Substitutions in a minibinder against a Schaalia hyovaginalis YbjN domain-containing protein

The target was the YbjN domain-containing protein from Schaalia hyovaginalis.

Target sequence: MMGTENGGASLPGASSAVAPVTQERLKAILDSKNWHWFIDNEGDLGGIWDGNTFFFMLVGKESTILRIQGNLNRRLSMEHLDEVREFILEWHRDKLWPTAAHHITDDGDLRIEIDHCIDWECGASDAQLLQQIECTLGTGNQFFDALLERVGE

Starting binder sequence: SEAPFEKVEELLDDLRQAFDDVYEATGGKDVNVDYFRKMLKIIKDHFERTIEEHGLEAVSEELLKDILGLIESLEEDLYEVVRNN

Folding the sequences together gives this model.
Amino acid sequence: MMGTENGGASLPGASSAVAPVTQERLKAILDSKNWHWFIDNEGDLGGIWDGNTFFFMLVGKESTILRIQGNLNRRLSMEHLDEVREFILEWHRDKLWPTAAHHITDDGDLRIEIDHCIDWECGASDAQLLQQIECTLGTGNQFFDALLERVGE
Amino acid sequence: SEAPFEKVEELLDDLRQAFDDVYEATGGKDVNVDYFRKMLKIIKDHFERTIEEHGLEAVSEELLKDILGLIESLEEDLYEVVRNN
């Protein structure tokens, strides 16, 4: 059953109903957890969790797709390339999210990212947004920790 | 109120802690200096916008000194990592 919570736990005005996702709502959700954030020079919302940087971007034609991108705060040498590729493949076989990727920098290092995208064209409640944010921060950092352990770093 | 500047300090504290954790874990060898320099630049730009929006008179001398000290200490440590690698 979709729609307003008629007879539910809360009413509009005192709680979050399903509404368009905006950067201001994301800031308010982060503030509610006492999580610190910044706005970069391109206007993107980000912060640091467990030493890794995460961005919360609204993308797509109507800015209705929430993209949460995490970036590992360590460089990895190319000697780990095969292990990194194998771990990413295993992760995608065994886990629902996040998506993980590697790329090789011009300096010959490996950089590791995770990504999770949710289409909120129909809006979201604050509880739905917080749940997705918490899950992505948690599983993203679990991915980073597991990768570092796998490669012996 | 100086709350916007306190947020800047908190971001710098987060970055300081992230650097210290990586430095300790790697013995200073695998610190991603470009990452930390980029993040420090983002926070410094946020600080500059905070100054433009609220004015330096909105921040206490003590908090301003703390912010500038965190920036300087991070820049020095990143420089030392580069020198020692």

All structures and outcomes here were computed by structure prediction, and none was tested experimentally.

The first candidate was N32K, in a binder loop where the asparagine rested against target R74 and R75. With N32K, predicted affinity for the target fell. The binder could not be placed reliably, possibly because the two arginines repelled the added positive charge.

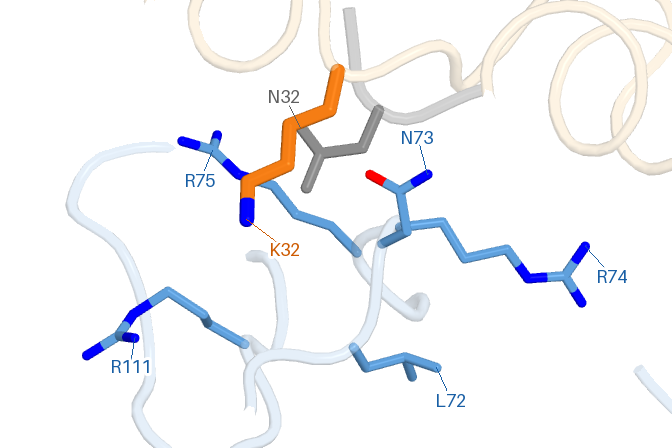
N32K near target R74 and R75, with the old side chain in gray, the new one in orange and target residues in blue. Dashes in these pictures mark polar contacts in a single prediction; only those that persist from model to model count as bonds in the text.

A18N enlarged a helix 1 alanine that lay against target G51. Following A18N, predicted binding was reduced, and the binder's position was uncertain. Glycine lets a neighboring helix approach its backbone closely, so there may have been little room for more than a methyl group.

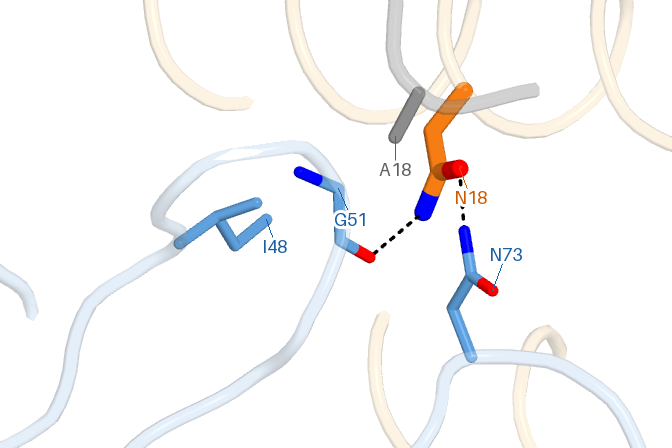
A18N with target I48, G51 and N73.

A18D put a short acidic side chain at the same spot facing target G51. Against the best design so far, it was predicted to be a poorer binder. No dependable binding mode emerged, and burying a charge probably added to any cost of extra bulk.

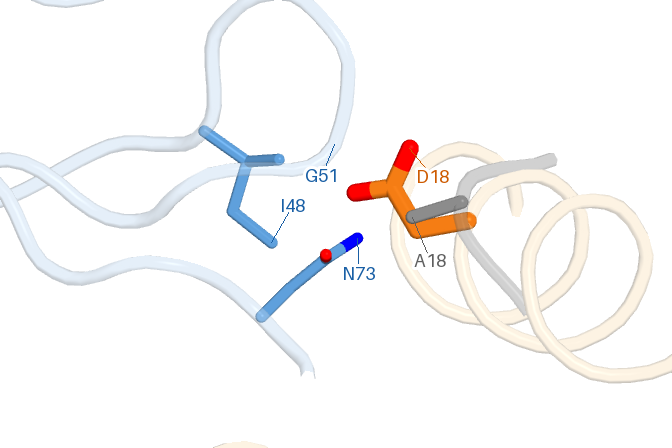
A18D with target I48, G51 and N73.

M39Q changed a helix 2 methionine that touched target T53. When M39Q was modeled, the complex was destabilized and its geometry was unresolved. Glutamine has a similar length, but its polar amide was probably a poor replacement for methionine's nonpolar tip.

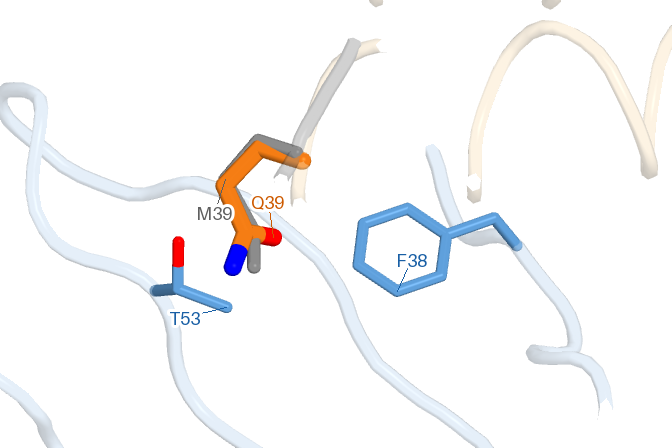
M39Q beside target F38 and T53.

L11K replaced a helix 1 leucine nestled against target H36, W37 and F38. Once it carried L11K, the binder was expected to hold the target more loosely. The new contacts could not be assigned, but a charged amine would likely suit this aromatic patch less than leucine did.

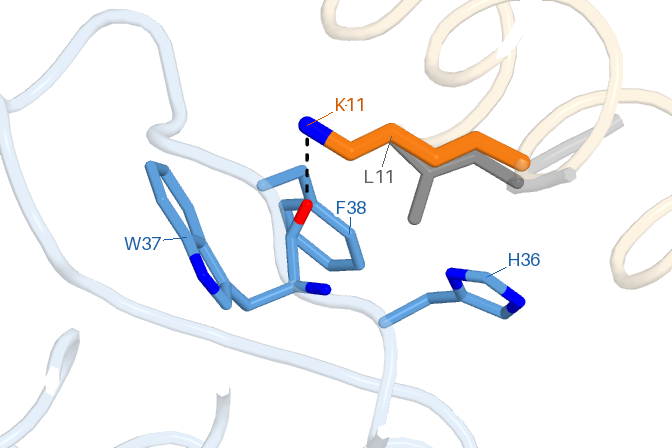
L11K against target H36, W37 and F38.

L11M offered the same aromatic patch a flexible, nonpolar side chain. With L11M, computed affinity dropped, and no trustworthy placement resulted. Together with the lysine result, this suggested that the site depended on leucine's branched shape as well as its hydrophobicity.

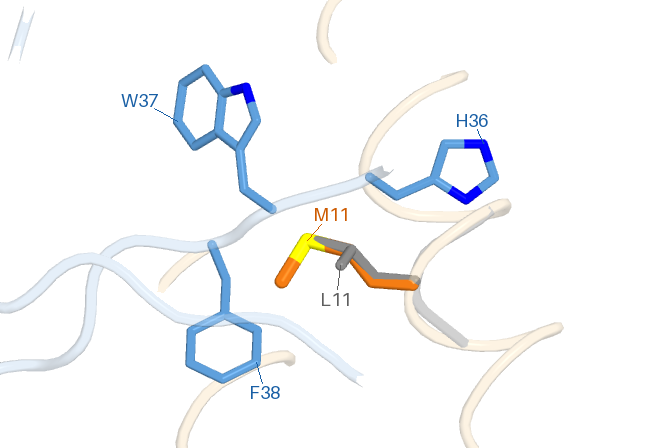
L11M, laid onto the earlier design's pose, with target H36, W37 and F38.

D14T altered a helix 1 aspartate that hydrogen-bonded to target H36 and touched target I48. Following D14T, modeled binding was weakened, leaving the interface ill defined. Threonine may have been unable to reproduce the carboxylate's bond to the histidine.

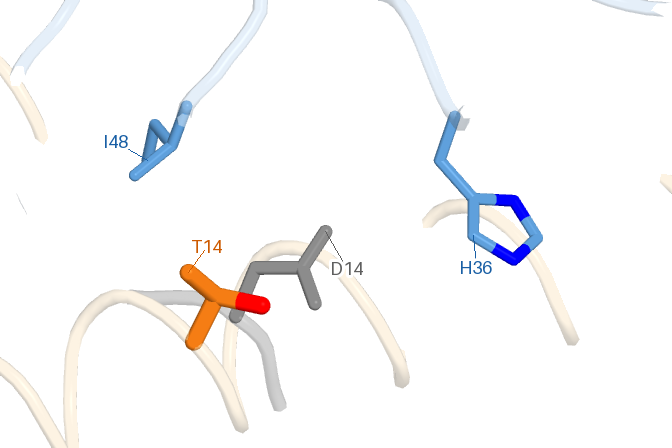
D14T with target H36 and I48.

M39H put an imidazole ring where the binder's methionine met target T53. Compared with the best design so far, this candidate was predicted to bind less well. Its arrangement on the target was unclear, but histidine, like glutamine, may have been too polar for the site.

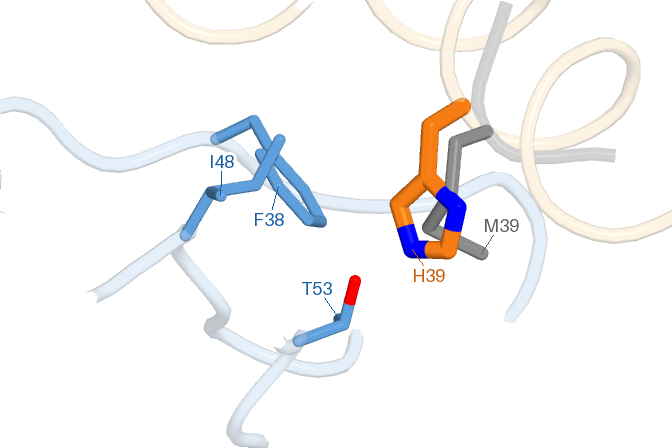
M39H among target F38, I48 and T53.

A18E placed a longer acidic side chain where the binder's alanine faced target G51. When A18E was modeled, the complex lost stability and had no well-supported structure. All three replacements tried here were larger and more polar than alanine, so either property could have been responsible.

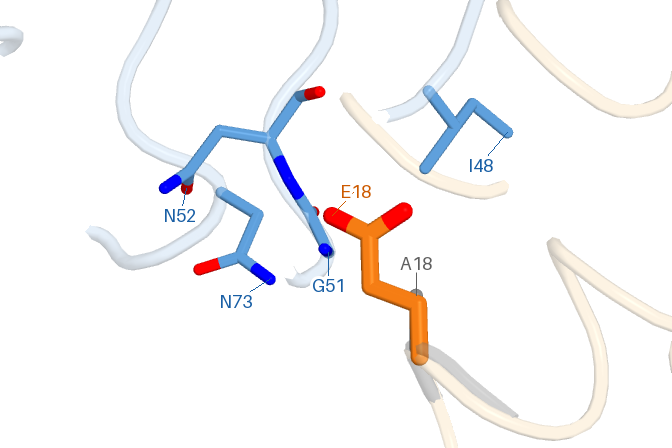
A18E, superimposed on the earlier design's pose, with target I48, G51, N52 and N73.

I42V shortened a helix 2 isoleucine that sat against target F38 and D40. Once valine was in place, the predicted hold on the target was looser. Its contacts were too uncertain to read, though the missing carbon may have been needed to reach the phenylalanine ring.

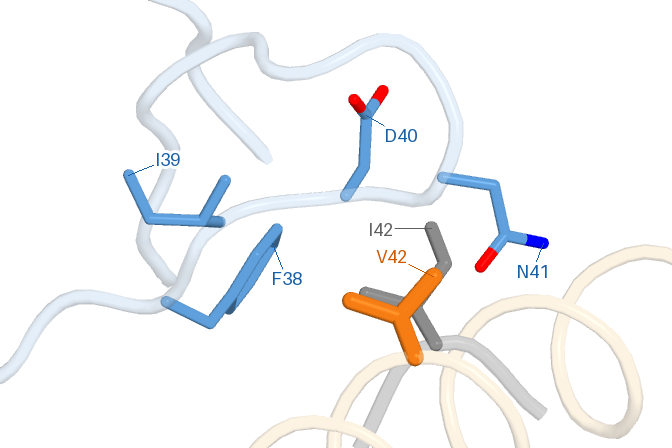
I42V beside target F38, I39, D40 and N41.

L15Q exchanged a helix 1 leucine that leaned on target I48. With L15Q, predicted affinity declined, and the binder had no convincing position. The likely cost was setting an amide against a purely nonpolar side chain. The starting sequence remained the best design so far.

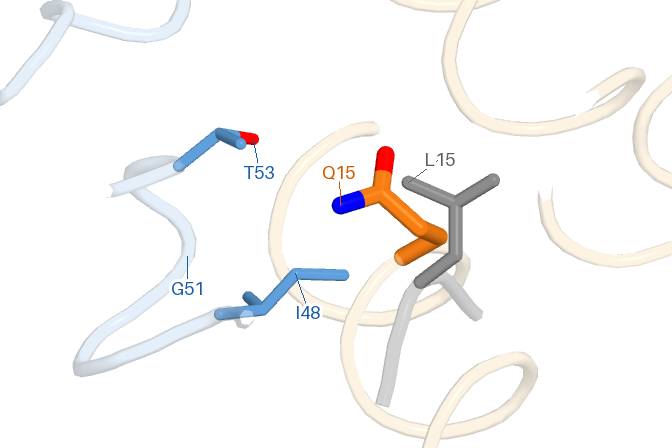
L15Q with target I48, G51 and T53.

E10G removed a helix 1 side chain that both touched and hydrogen-bonded to target H36. Following E10G, predicted binding was greatly enhanced, and the substitution was carried forward. The glycine bonded to target H36 through its backbone. Elsewhere, binder M39 gained contact with target F38 and I48, and binder H46 with target W37, while binder N32 lost contact with target R74. Removing the glutamate may have let the helices settle more snugly on the target's nonpolar surface.

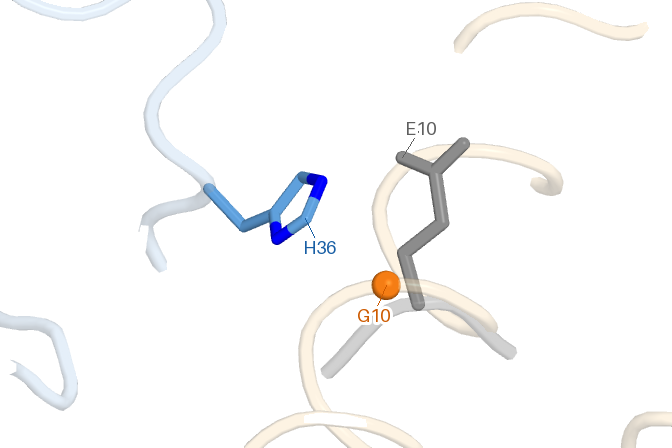
E10G next to target H36.

M39F, made on the E10G design, replaced a methionine that now touched target F38, I48 and T53. Against the best design so far, M39F was predicted to give a poorer binder. The ring kept target F38 and T53 but traded I48 for F55, and binder H46 lost both its contact with target W37 and its hydrogen bond to the backbone of target I39. The rigid ring probably shifted helix 2, suggesting that this position needed a good fit as well as nonpolar character.

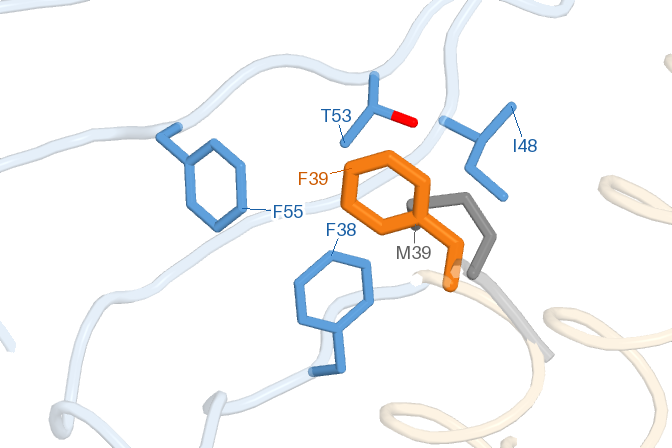
M39F among target F38, I48, T53 and F55.

G10L added a nonpolar side chain where the binder's backbone bonded to target H36. When G10L was modeled, the stability of the complex was essentially unaffected, and glycine was kept. Leucine lay against target H36 in place of the hydrogen bond, and binder D45 came into contact with target N41. Since such different residues performed alike, the earlier gain probably owed more to losing glutamate than to anything special about glycine.

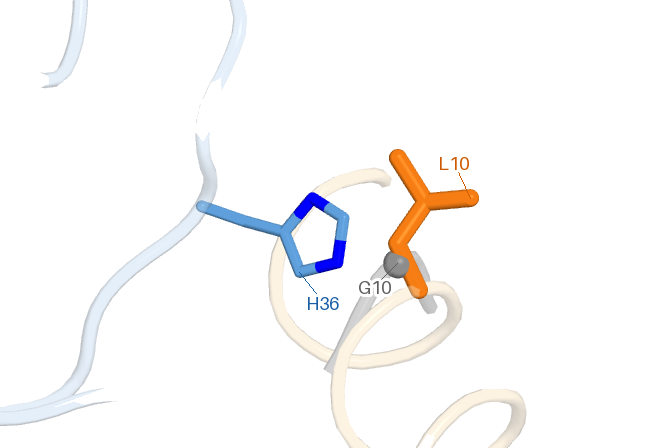
G10L next to target H36.

H46Y changed a helix 2 histidine that touched target W37 and F38 and hydrogen-bonded to the backbone of target I39. Once it carried H46Y, the binder was expected to bind much as before, so histidine stayed. Tyrosine kept the aromatic contacts without the hydrogen bond, while binder D34 gained a salt bridge with target R75 and binder D45 met target N41. These changes may have roughly canceled.

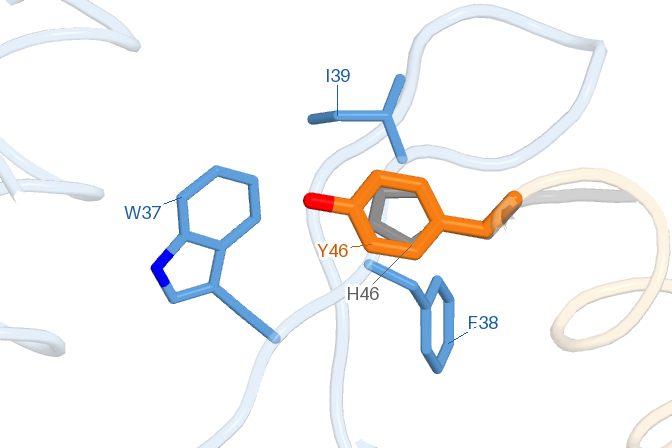
H46Y with target W37, F38 and I39.

Q17K introduced a positive charge at a helix 1 position with no lasting target contact. With Q17K, computed affinity stayed about where it was, and the substitution was not kept. The lysine found no regular partner either, which probably explained the indifference. A salt bridge appeared between binder D34 and target R75 without evident benefit.

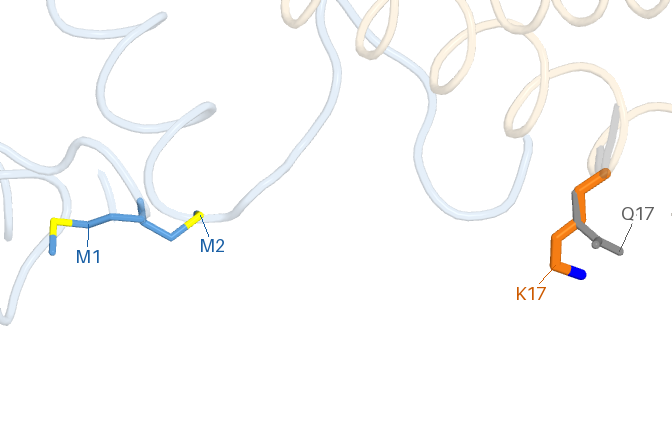
Q17K with target M1 and M2.

Y79E replaced a helix 3 tyrosine that made no consistent contact with the target. Following Y79E, predicted binding was enhanced, making E10G+Y79E the best design so far. The glutamate did not engage the target either, so the contacts did not explain the gain.

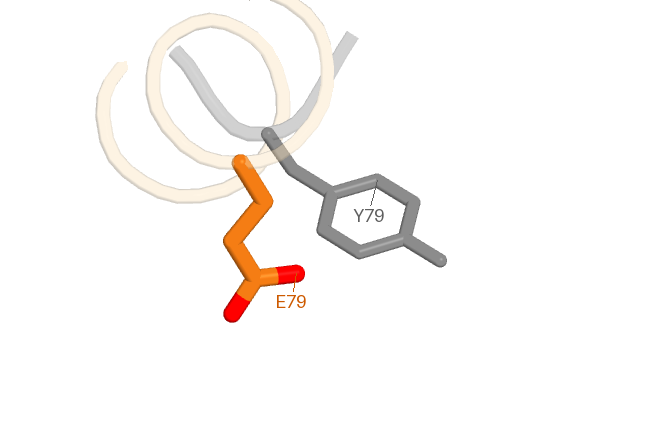
Y79E, with no target residue near enough to be drawn.

V31A trimmed a binder loop residue that had no stable partner on the target. Against the best design so far, V31A was predicted to leave binding about the same, and valine was retained. Alanine likewise stayed out of the interface, suggesting that this side chain contributed little.

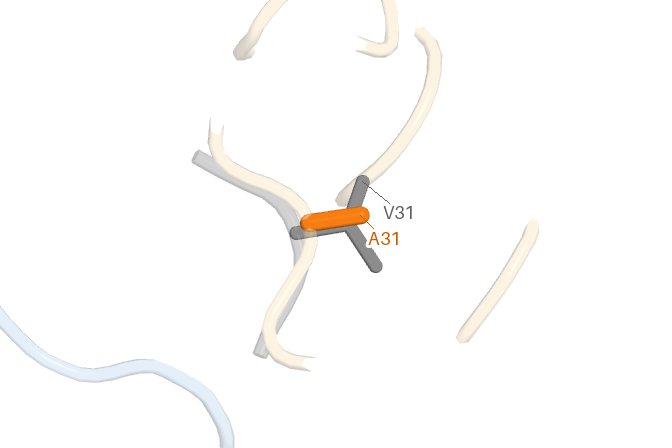
V31A, with no target residue within drawing range.

K7N changed a helix 1 lysine that formed a salt bridge with target D31. When K7N was modeled, the complex was stabilized, and the substitution was kept. In place of the salt bridge, the asparagine rested against target H36 and hydrogen-bonded to the backbone of target W37. A short side chain bonded to backbone may have anchored the helix better than a flexible charge pair.

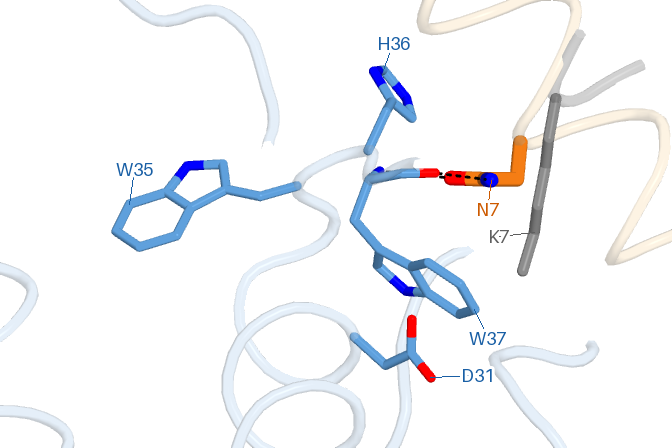
K7N with target D31, W35, H36 and W37.

The best design overall was K7N+E10G+Y79E. It was predicted to bind far better than the starting design, and its interface was modeled with confidence.

Final binder sequence: SEAPFENVEGLLDDLRQAFDDVYEATGGKDVNVDYFRKMLKIIKDHFERTIEEHGLEAVSEELLKDILGLIESLEEDLEEVVRNN

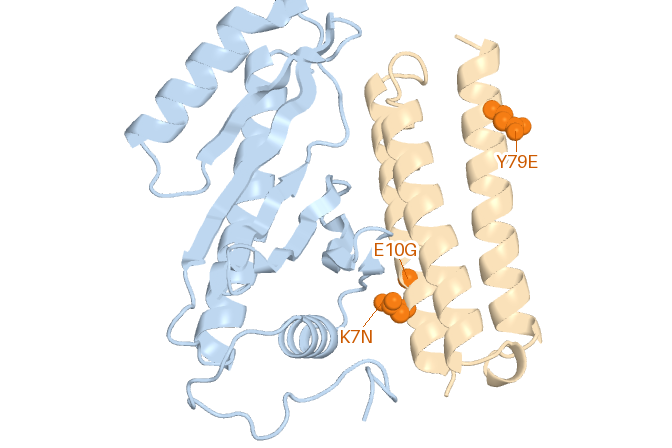
The whole final complex, with the target in pale blue, the binder in pale orange and side chains that differ from the start as orange spheres.

For this target, the predictions favored a binder whose first two helices covered target H36, W37, F38, I48 and T53 with closely fitting nonpolar side chains. On the binder, that meant leucine at 11 and 15, methionine at 39 and isoleucine at 42, with a small alanine at 18 opposite target G51. Binder Y35 also lay against target T53 and N73 and hydrogen-bonded to target G51 and T53, although it was never varied.

Around that core, the predictions favored hydrogen bonds from binder N7 to the target W37 backbone and from binder D14 to target H36. Binder position 10 did better uncharged, as glycine or leucine, and position 46 accepted histidine or tyrosine. In the final model, binder D45 and R49 bonded to target N41, R49 also bonded to the target I39 backbone, and binder D30 and D34 paired with target R74 and R75, respectively, but none of these was tested by substitution. Glutamate was preferred to tyrosine at binder position 79, for no reason visible at the interface.

The predictions disfavored polar or charged replacements at binder positions 11, 15, 18 and 39, glutamate at 10, threonine at 14, and lysine at 32 beside the target's arginines. Even the nonpolar exchanges L11M, I42V and M39F lowered predicted binding, so matching the shape of this surface appeared to matter along with matching its chemistry.